The target was small ribosomal subunit protein bS20 from a Chloroflexota bacterium.

Target sequence: MALSNQAKKRVRQNKKSEDHNRTLRSRLSRSIRLVFQAIDDKDEKANDLIKDAQSNLDRAAKKNIIHKNKAARTKSRIDKYLNKSK

Starting nanobody (VHH), numbered sequentially along the chain: QVQLVETGGGLVQAGGSLRLSCAASGRTISDYSMAWFRQAPGTEREFVALIDDGGSTYYADSVKGRFVISRDNDKNMAYLQMNSLKSEDTAIYYCGAIRFLAGGPDIDADDVDYWGQGTQVTVSS

Here is the predicted structure of the unmutated complex.
């Protein structure tokens, strides 16, 4: 028996969701790396990048891309890293 | 800011085992993903193994079942147990630390923030 239209739609949606989540993880990882680089370089953009990264972490946790505890730890790491570099 | 030093390399006969150690200093590695890469002459650095900050492990297909990555955050160490060594495992092995990895095994050398100097592993017949 051929797959139902509902079954075909679920397969297509699952693949799209997996590709989207991979893209979100890559973008999040890059966003956080840029924050640490900007702090190391004492770049004036660091505060703007931190604000963006905090939003990205919160959004990723809401979407279950990362666990909320990992998001909270990462925000704390960024704050501690910034204060230590002063 | 993180310094990594690999030890445990050397000459070993095919079928033998080696354990590589990566000692980190400067900062604790507990929030870092830790990885091993290797480079044979004339090739690019090749991903070998990764252990993320939650303890999940990932391996290149060429080493699955033979190599085991581990970490000891209290000692600030990462390890690579290499069993059933083959001549094609001959390479310089590099420890790497990654400040943040959201997840998944798609890692290349550009994702690594800190590298060690490398340790030579030579597998003879």
């Amino acid at each position: 028996m051929a797959l139902s239209n509902q079954a075909k739609k679920r397969v297509r949606q699952n693949k799209k969701s997996e590709d989207h989540n991979r893209t979100l993880r890559s973008r999040l990882s890059r966003s956080i790396r840029l924050v640490f680089q900007a702090i190391d370089d004492k770049d004036e953009k660091a505060n703007d990048l931190i604000k963006d990264a905090q939003s990205n972490l919160d959004r990723a946790a809401k979407k279950n891309i990362i666990h909320k505890n990992k998001a909270a730890r990462t925000k704390s790491r960024i704050d501690k890293y910034l204060n230590k570099s002063k | 800011q993180v310094q990594l030093v690999e030890t445990g390399g050397g000459l070993v006969q095919a079928g033998g085992s080696l354990r590589l150690s990566c000692a980190a200093s400067g900062r604790t590695i507990s929030d870092y993903s830790m990885a091993w890469f290797r480079q044979a002459p004339g090739t690019e650095r090749e991903f070998v193994a990764l252990i993320d900050d939650g303890g999940s492990t990932y391996y290149a297909d060429s080493v699955k079942g033979r190599f085991v990555i581990s970490r000891d955050n209290d000692k600030n160490m990462a390890y690579l147990q290499m069993n059933s060594l083959k001549s094609e495992d001959t390479a310089i092995y590099y420890c790497g630390a990654i400040r943040f990895l959201a997840g998944g095994p798609d890692i290349d050398a550009d994702d690594v923030d800190y590298w060690g100097q490398g340790t030579q592993v030579t597998v003879s017949s």

All structures and effects on binding described here were predicted by computation, and none was measured.

## Trial 1: Positions 53 and 99

The starting binder received two replacements, Asp53 to Tyr in CDR2 and Arg99 to Lys in CDR3. Asp53 had formed salt bridges with target Lys70 and Arg73. Arg99 had rested against target Phe36, paired with Asp40 and made a backbone hydrogen bond to Arg77.

Predicted binding was weaker, and the parent was kept. The variant could not be placed reliably on the target. Lost charge pairing or lysine's shorter reach may have been responsible.

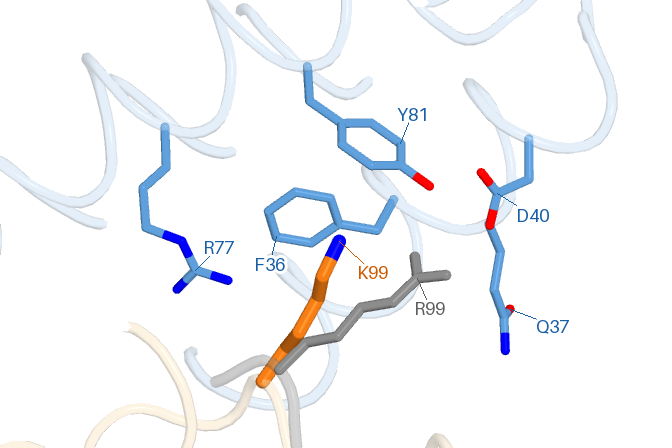
Arg99 to Lys overlaid on the parent's pose, with the old side chain gray, the new one orange, and target residues including Phe36, Asp40 and Arg77 blue. In every panel, a dashed line is a polar contact in that particular model; the text follows the consensus of the predictions, so the two can differ.

## Trial 2: Positions 103 and 111

Gly103 to Trp was paired with Asp111 to Trp, both in CDR3. The original residues had only grazed target Arg25 and Arg33, respectively.

The pair weakened predicted binding and was dropped. No dependable arrangement of the complex emerged, perhaps because one or both indole rings were too bulky for the loop.

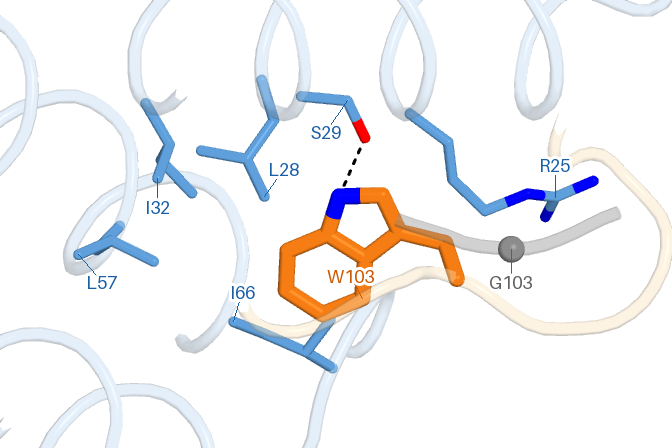
Gly103 to Trp, with target Arg25, Leu28, Ser29 and Ile32.

## Trial 3: Position 99

Arg99 to Ser was tested alone, altering the binder residue that met target Phe36, Asp40 and Arg77.

Predicted binding was weaker than the parent's, so arginine stayed. The new contacts were uncertain, but a short, neutral serine probably could neither cover the phenyl ring nor replace the salt bridge.

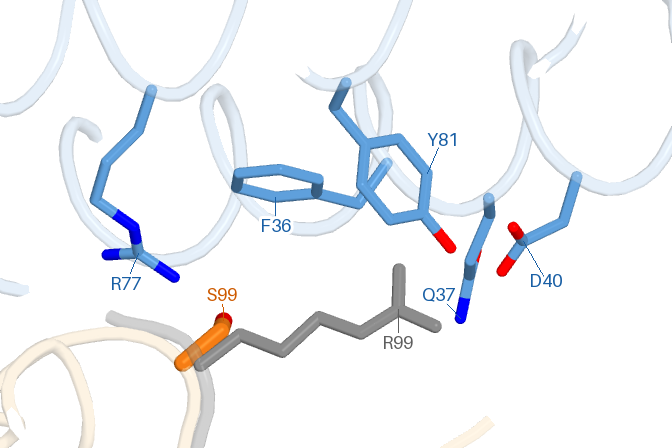
Arg99 to Ser on the parent's pose, with target Phe36, Asp40 and Arg77.

## Trial 4: Positions 104 and 111

The CDR3 replacements were Gly104 to Ser and Asp111 to His. Gly104 had lacked any consistent target contact, while Asp111 had brushed target Arg33.

Predicted binding was much stronger, and this variant became the parent. Ser104 lightly touched target Arg22 and Arg25, and His111 only skimmed Arg33. However, the binder shifted, so that its Arg99 gained a hydrogen bond to target Tyr81 and its Phe100 reached target Leu57. The benefit may have come from this repositioning, though neither replacement could be credited individually.

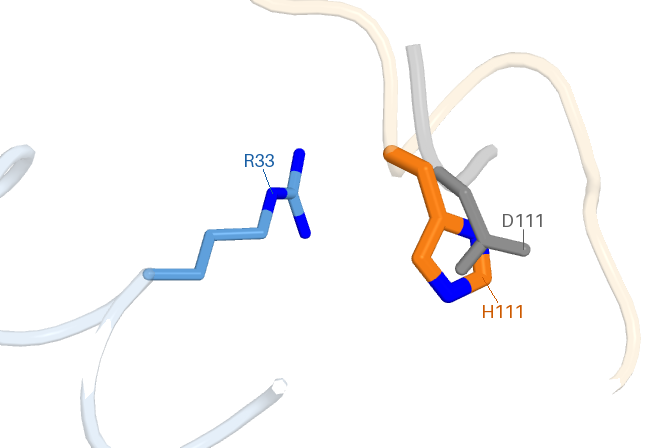
Asp111 to His, with target Arg33.

## Trial 5: Positions 31 and 100

Asp31 to Ser in CDR1 accompanied Phe100 to Ile in CDR3. In the parent, Asp31 had packed and formed salt bridges with target Arg73 and Arg77. Phe100 had nestled among target Leu28, Ser29, Ile32, Leu57, Lys70 and Thr74.

The variant was discarded with far weaker predicted binding. Its position on the target was unresolved. Removing the charge, the broad aromatic surface or both could have explained the loss.

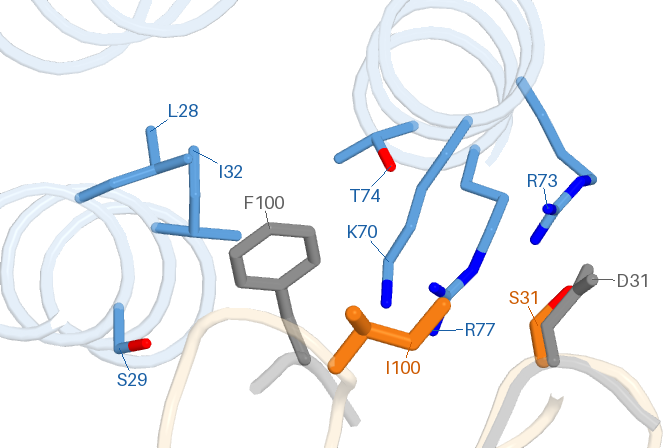
Phe100 to Ile and Asp31 to Ser on the parent's pose, with target Leu28, Ile32, Arg73 and Arg77.

## Trial 6: Position 100

Phe100 to Tyr added a hydroxyl to the binder ring that had lain against target Leu28, Ile32, Leu57 and their neighbours.

Predicted binding became much weaker, and phenylalanine was retained. Tyr100 still touched target Ser29, Ile32, Lys70 and Thr74, hydrogen bonding to the last, but lost both leucines. Binder Asp31 gained a backbone hydrogen bond to target Arg77, while binder Asp53 lost its salt bridge to target Arg73. The polar hydroxyl probably drew the ring away from the leucines, at a cost the new bonds did not repay.

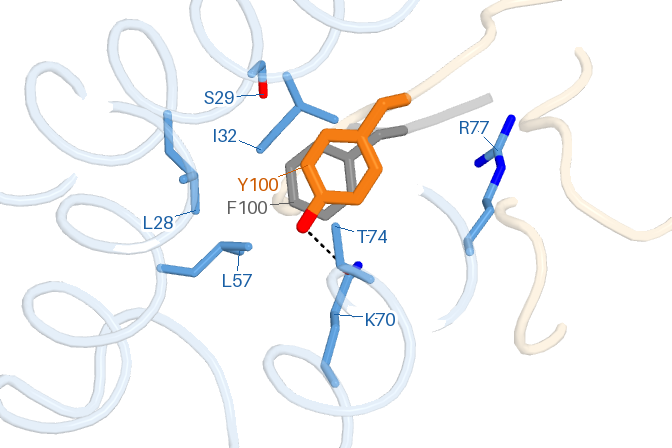
Phe100 to Tyr, with target Leu28, Ile32, Leu57 and Thr74.

## Trial 7: Positions 100 and 102

Phe100 to Tyr was combined with Ala102 to Arg in CDR3. Phe100 had occupied the target patch around Ile32. Ala102 had sat against target Arg25 and Leu28, with a backbone hydrogen bond to Ser29.

Far weaker predicted binding left the parent in place. No reliable complex was obtained, and since tyrosine alone had been harmful, arginine's share was unclear.

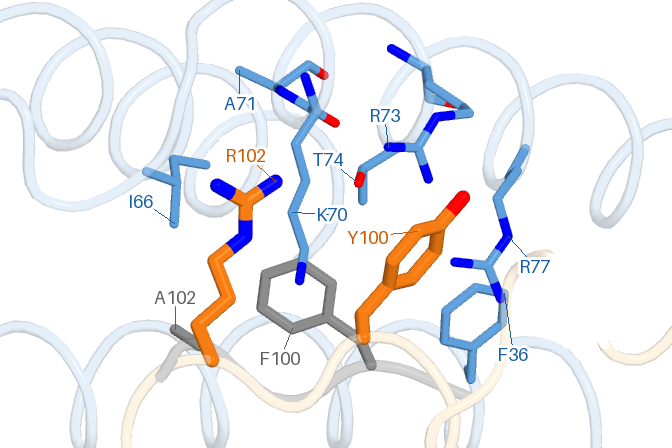
Phe100 to Tyr and Ala102 to Arg on the parent's pose, with target Ile66, Lys70 and Thr74.

## Trial 8: Positions 31 and 102

The binder received Asp31 to Gln and Ala102 to Tyr. The aspartate had paired with target Arg73 and Arg77, and the alanine had contacted Arg25, Leu28 and Ser29.

Neither was kept, as predicted binding was much weaker. The binding geometry was uncertain, leaving lost charge and crowding by tyrosine as possible causes.

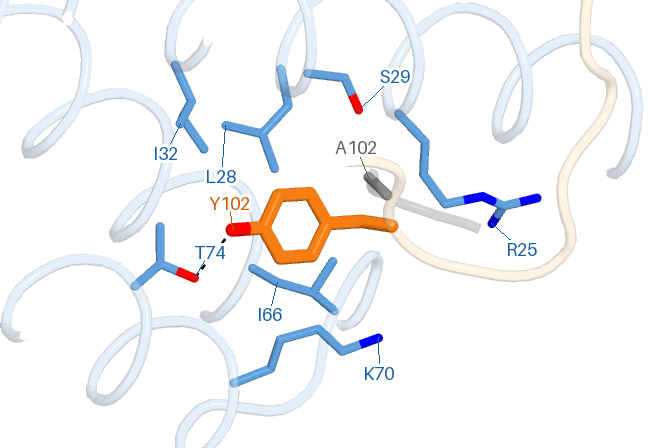
Ala102 to Tyr, with target Arg25, Leu28 and Ser29.

## Trial 9: Position 53

Asp53 to Gln put a longer, neutral amide in place of the binder carboxylate that had bridged target Lys70 and Arg73.

This single replacement greatly weakened predicted binding and was rejected. Although no trustworthy placement emerged, the result suggested that the two basic target residues favored an acidic partner.

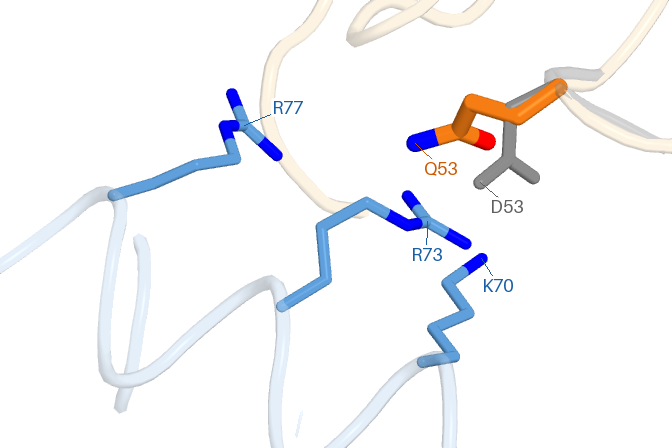
Asp53 to Gln on the parent's pose, with target Lys70, Arg73 and Arg77.

## Trial 10: Position 102

Ala102 to Arg was made alone, where the binder had fitted against target Arg25, Leu28 and Ser29.

Predicted binding was far weaker, so alanine remained. New contacts could not be assigned. Arginine was probably too large, and target Arg25 may also have repelled it.

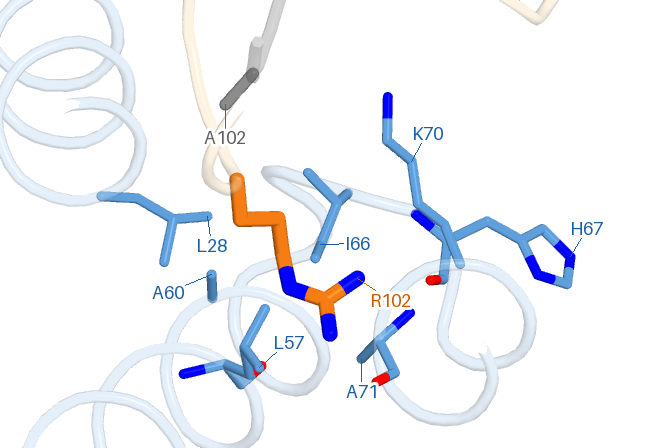
Ala102 to Arg on the parent's pose, with target Leu28, Leu57 and Ile66.

## Trial 11: Positions 31 and 100

This trial joined Asp31 to Ser with Phe100 to Tyr. These binder positions had engaged the target's Arg73 and Arg77 and its patch around Ile32, respectively.

The parent stood, because the variant's predicted binding was much weaker. Unlike Tyr100 alone, the pair gave no well-defined complex, hinting that losing the aspartate added to the damage.

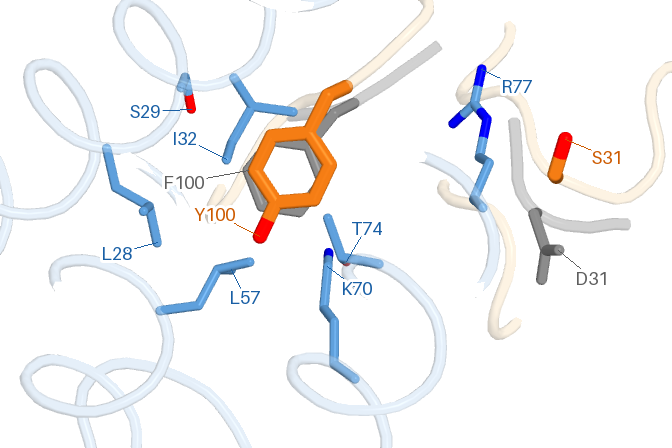
Phe100 to Tyr and Asp31 to Ser, with target Leu28, Ile32, Thr74 and Arg77.

## Trial 12: Positions 31 and 99

Asp31 to Glu was introduced into the binder with Arg99 to Ala. Asp31 had bridged target Arg73 and Arg77, and Arg99 had contacted target Phe36, Asp40, Arg77 and Tyr81.

Predicted binding weakened sharply, and both were abandoned. The interface was unresolved. Because glutamate preserved the charge, truncating the arginine seemed the likelier cause, but the effects were not separated.

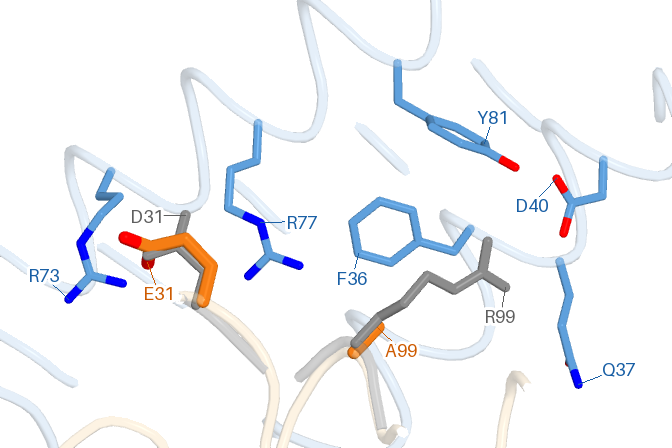
Arg99 to Ala and Asp31 to Glu on the parent's pose, with target Phe36, Asp40, Arg73 and Arg77.

## Trial 13: Positions 101 and 102

Leu101 to Asp and Ala102 to Trp altered adjacent CDR3 residues. Leu101 had made a backbone hydrogen bond to target Lys70, while Ala102 had met target Arg25, Leu28 and Ser29.

With far weaker predicted binding, the variant was set aside. It had no dependable orientation on the target. Tryptophan may have overfilled alanine's space, and aspartate's effect remained unknown.

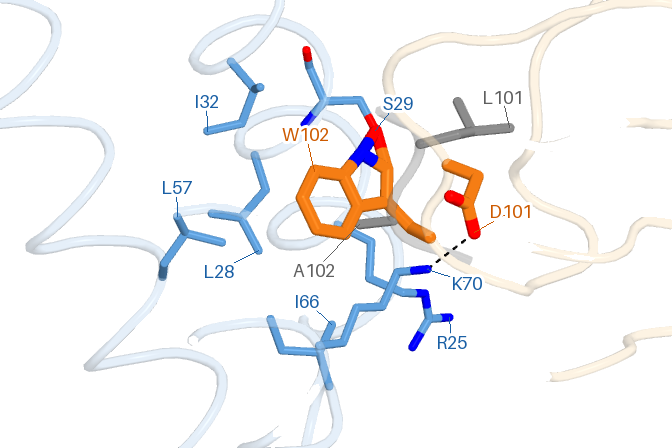
Ala102 to Trp and Leu101 to Asp, with target Arg25, Leu28, Ser29 and Lys70.

## Trial 14: Position 102

Ala102 to Thr modestly enlarged the binder side chain lying against target Arg25 and Leu28.

Predicted binding was much weaker, and the parent was unchanged. The contacts were uncertain, but intolerance of even a small, neutral, branched residue suggested a tight limit on space.

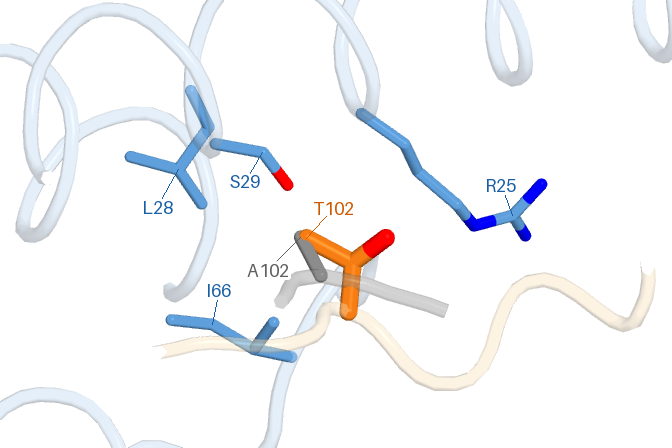
Ala102 to Thr, with target Arg25, Leu28, Ser29 and Ile66.

## Trial 15: Positions 102 and 107

Ala102 to Arg was coupled with Ile107 to Ala in CDR3. Ala102 had touched target Arg25, Leu28 and Ser29, whereas Ile107 had no persistent target partner.

This variant was dropped for far weaker predicted binding. As with Arg102 alone, no reliable fit was found, so trimming the isoleucine offered no evident rescue.

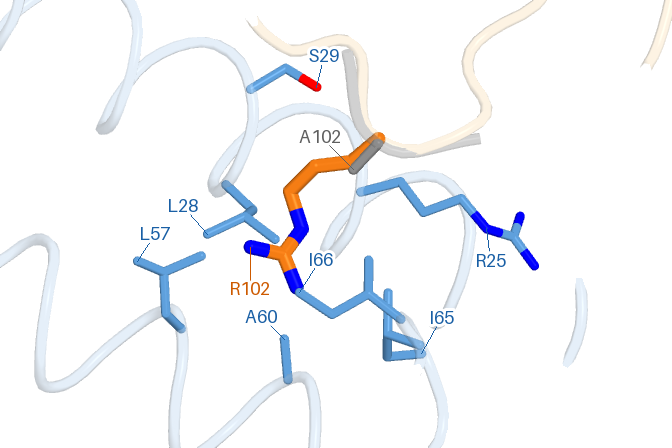
Ala102 to Arg on the parent's pose, with target Arg25, Leu28 and Ser29.

## Trial 16: Position 101

Leu101 to Ala shortened a binder residue whose contact had been a backbone hydrogen bond to target Lys70.

Predicted binding proved much weaker, and the replacement was not adopted. The backbone bond survived, and binder Asp31, Asp52 and His111 gained polar contacts with target Arg77, Lys70 and Arg33, respectively. However, binder Ala102 lost its packing against target Leu28, and binder Asp110 its backbone hydrogen bond to target Arg33. These mixed changes did not readily explain so large a loss.

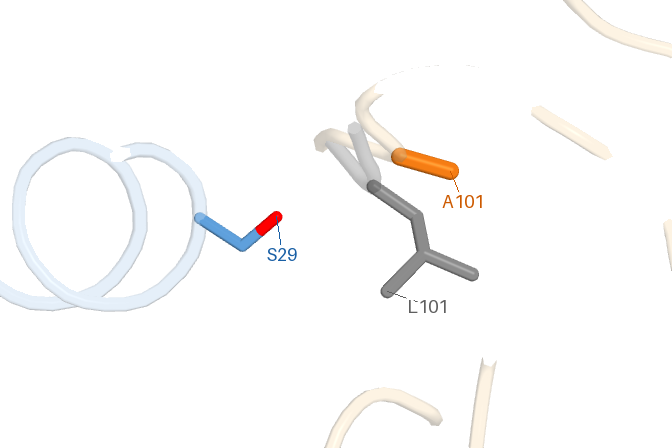
Leu101 to Ala, with target Ser29.

## Trial 17: Position 101

Leu101 to Asn placed a polar amide at the same binder position, which had bonded to target Lys70 through the backbone.

Predicted binding was far stronger, making this variant the parent. Asn101 kept that bond and added a hydrogen bond to target Ser29. Binder Ala102 gained a backbone hydrogen bond to target Arg25, and binder His111 settled against target Arg33. Contacts from binder Phe100 to target Leu57 and from binder Asp110 to target Arg33 were lost. The amide probably helped anchor the loop at the serine, as neither leucine nor alanine could.

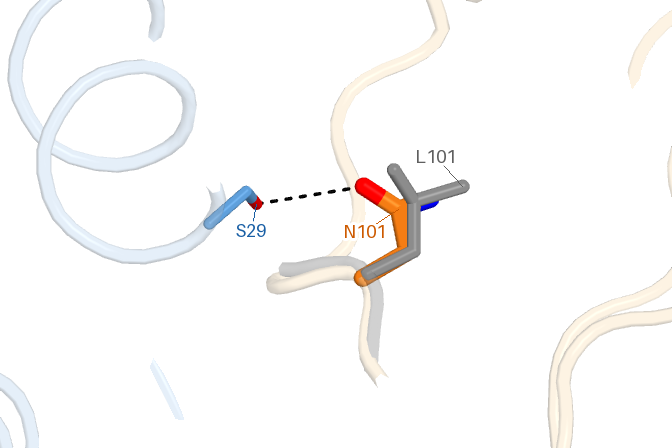
Leu101 to Asn, with target Ser29.

## Trial 18: Positions 99 and 102

The binder replacements were Arg99 to Asp and Ala102 to Arg. Arg99 had engaged target Phe36, Asp40, Arg77 and Tyr81, and Ala102 had adjoined target Arg25, Leu28 and Ser29.

Together they made predicted binding much weaker and were discarded. No clear binding mode emerged. Repulsion from target Asp40 may have compounded the crowding suspected for Arg102.

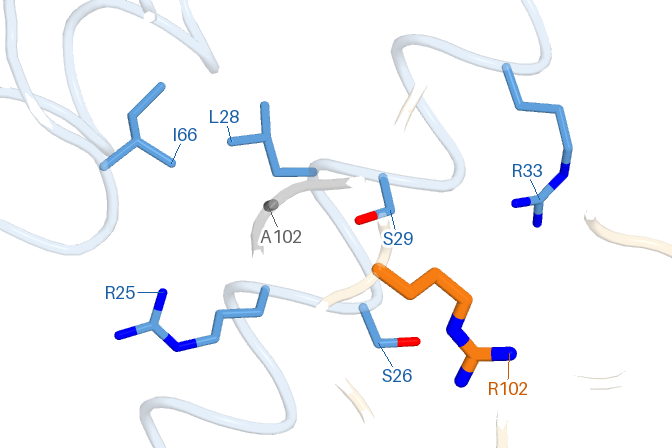
Ala102 to Arg on the parent's pose, with target Arg25, Leu28, Ser29 and Arg33.

## Trial 19: Position 99

Arg99 to Ile substituted a hydrocarbon side chain where the binder had touched target Phe36, Asp40, Arg77 and Tyr81.

Predicted binding was far weaker, and the parent was retained. Ile99 preserved the packing against target Phe36 and the backbone bond to Arg77, but not the links to Asp40 and Tyr81. Binder Asp31 lost its salt bridges, and binder Ala102 its backbone bond to target Arg25. Binder Phe100 regained target Leu57 and binder Asp113 paired with target Arg33, but these gains apparently could not offset the lost polar network.

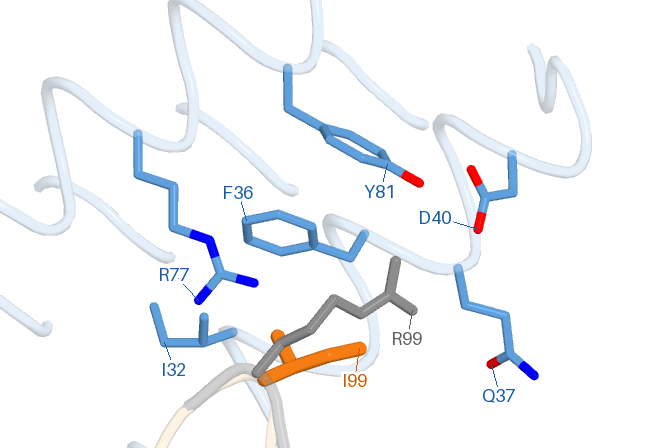
Arg99 to Ile, with target Phe36, Asp40, Arg77 and Tyr81.

## Final design and target preferences

The best design came from trial 17 and carried Leu101 to Asn, Gly104 to Ser and Asp111 to His. Its predicted binding was much stronger than that of the starting nanobody, and its interface was modelled with confidence.

Final sequence: QVQLVETGGGLVQAGGSLRLSCAASGRTISDYSMAWFRQAPGTEREFVALIDDGGSTYYADSVKGRFVISRDNDKNMAYLQMNSLKSEDTAIYYCGAIRFNAGSPDIDADHVDYWGQGTQVTVSS

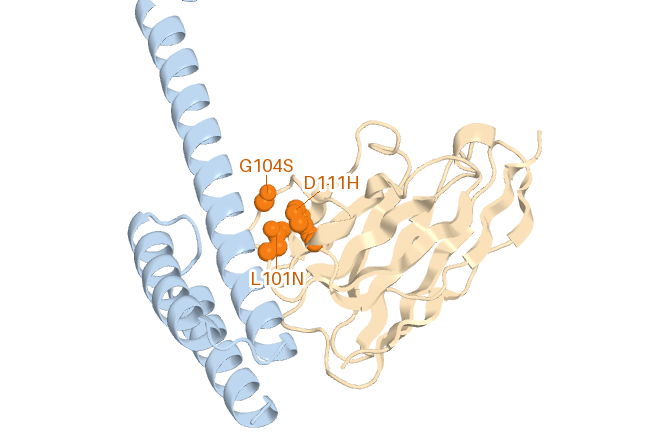
The final complex, with the target pale blue, the binder pale orange and the side chains that differ from the start as orange spheres.

On this largely helical, basic surface, the predictions favored acidic binder residues: Asp31 against target Arg73 and Arg77, and Asp53 against target Lys70 and Arg73. Binder Asp106 also paired with target Arg22, while binder Arg27 lay near the like charge of target Lys84, but neither position was varied.

CDR3 positions 99 to 102 carried the core of the interface. The predictions favored arginine at 99, combining packing on target Phe36 with bonds to Asp40 and Tyr81, and phenylalanine at 100 for the nonpolar patch at target Leu28 and Ile32. They preferred asparagine at 101, hydrogen bonded to target Ser29, and a small alanine at 102. Binder Ser104 and His111 were favored as a pair at the periphery. The changes to avoid, according to the predictions, were neutralizing binder Asp53, replacing Arg99, adding a hydroxyl to Phe100, trimming position 101 to alanine and enlarging Ala102.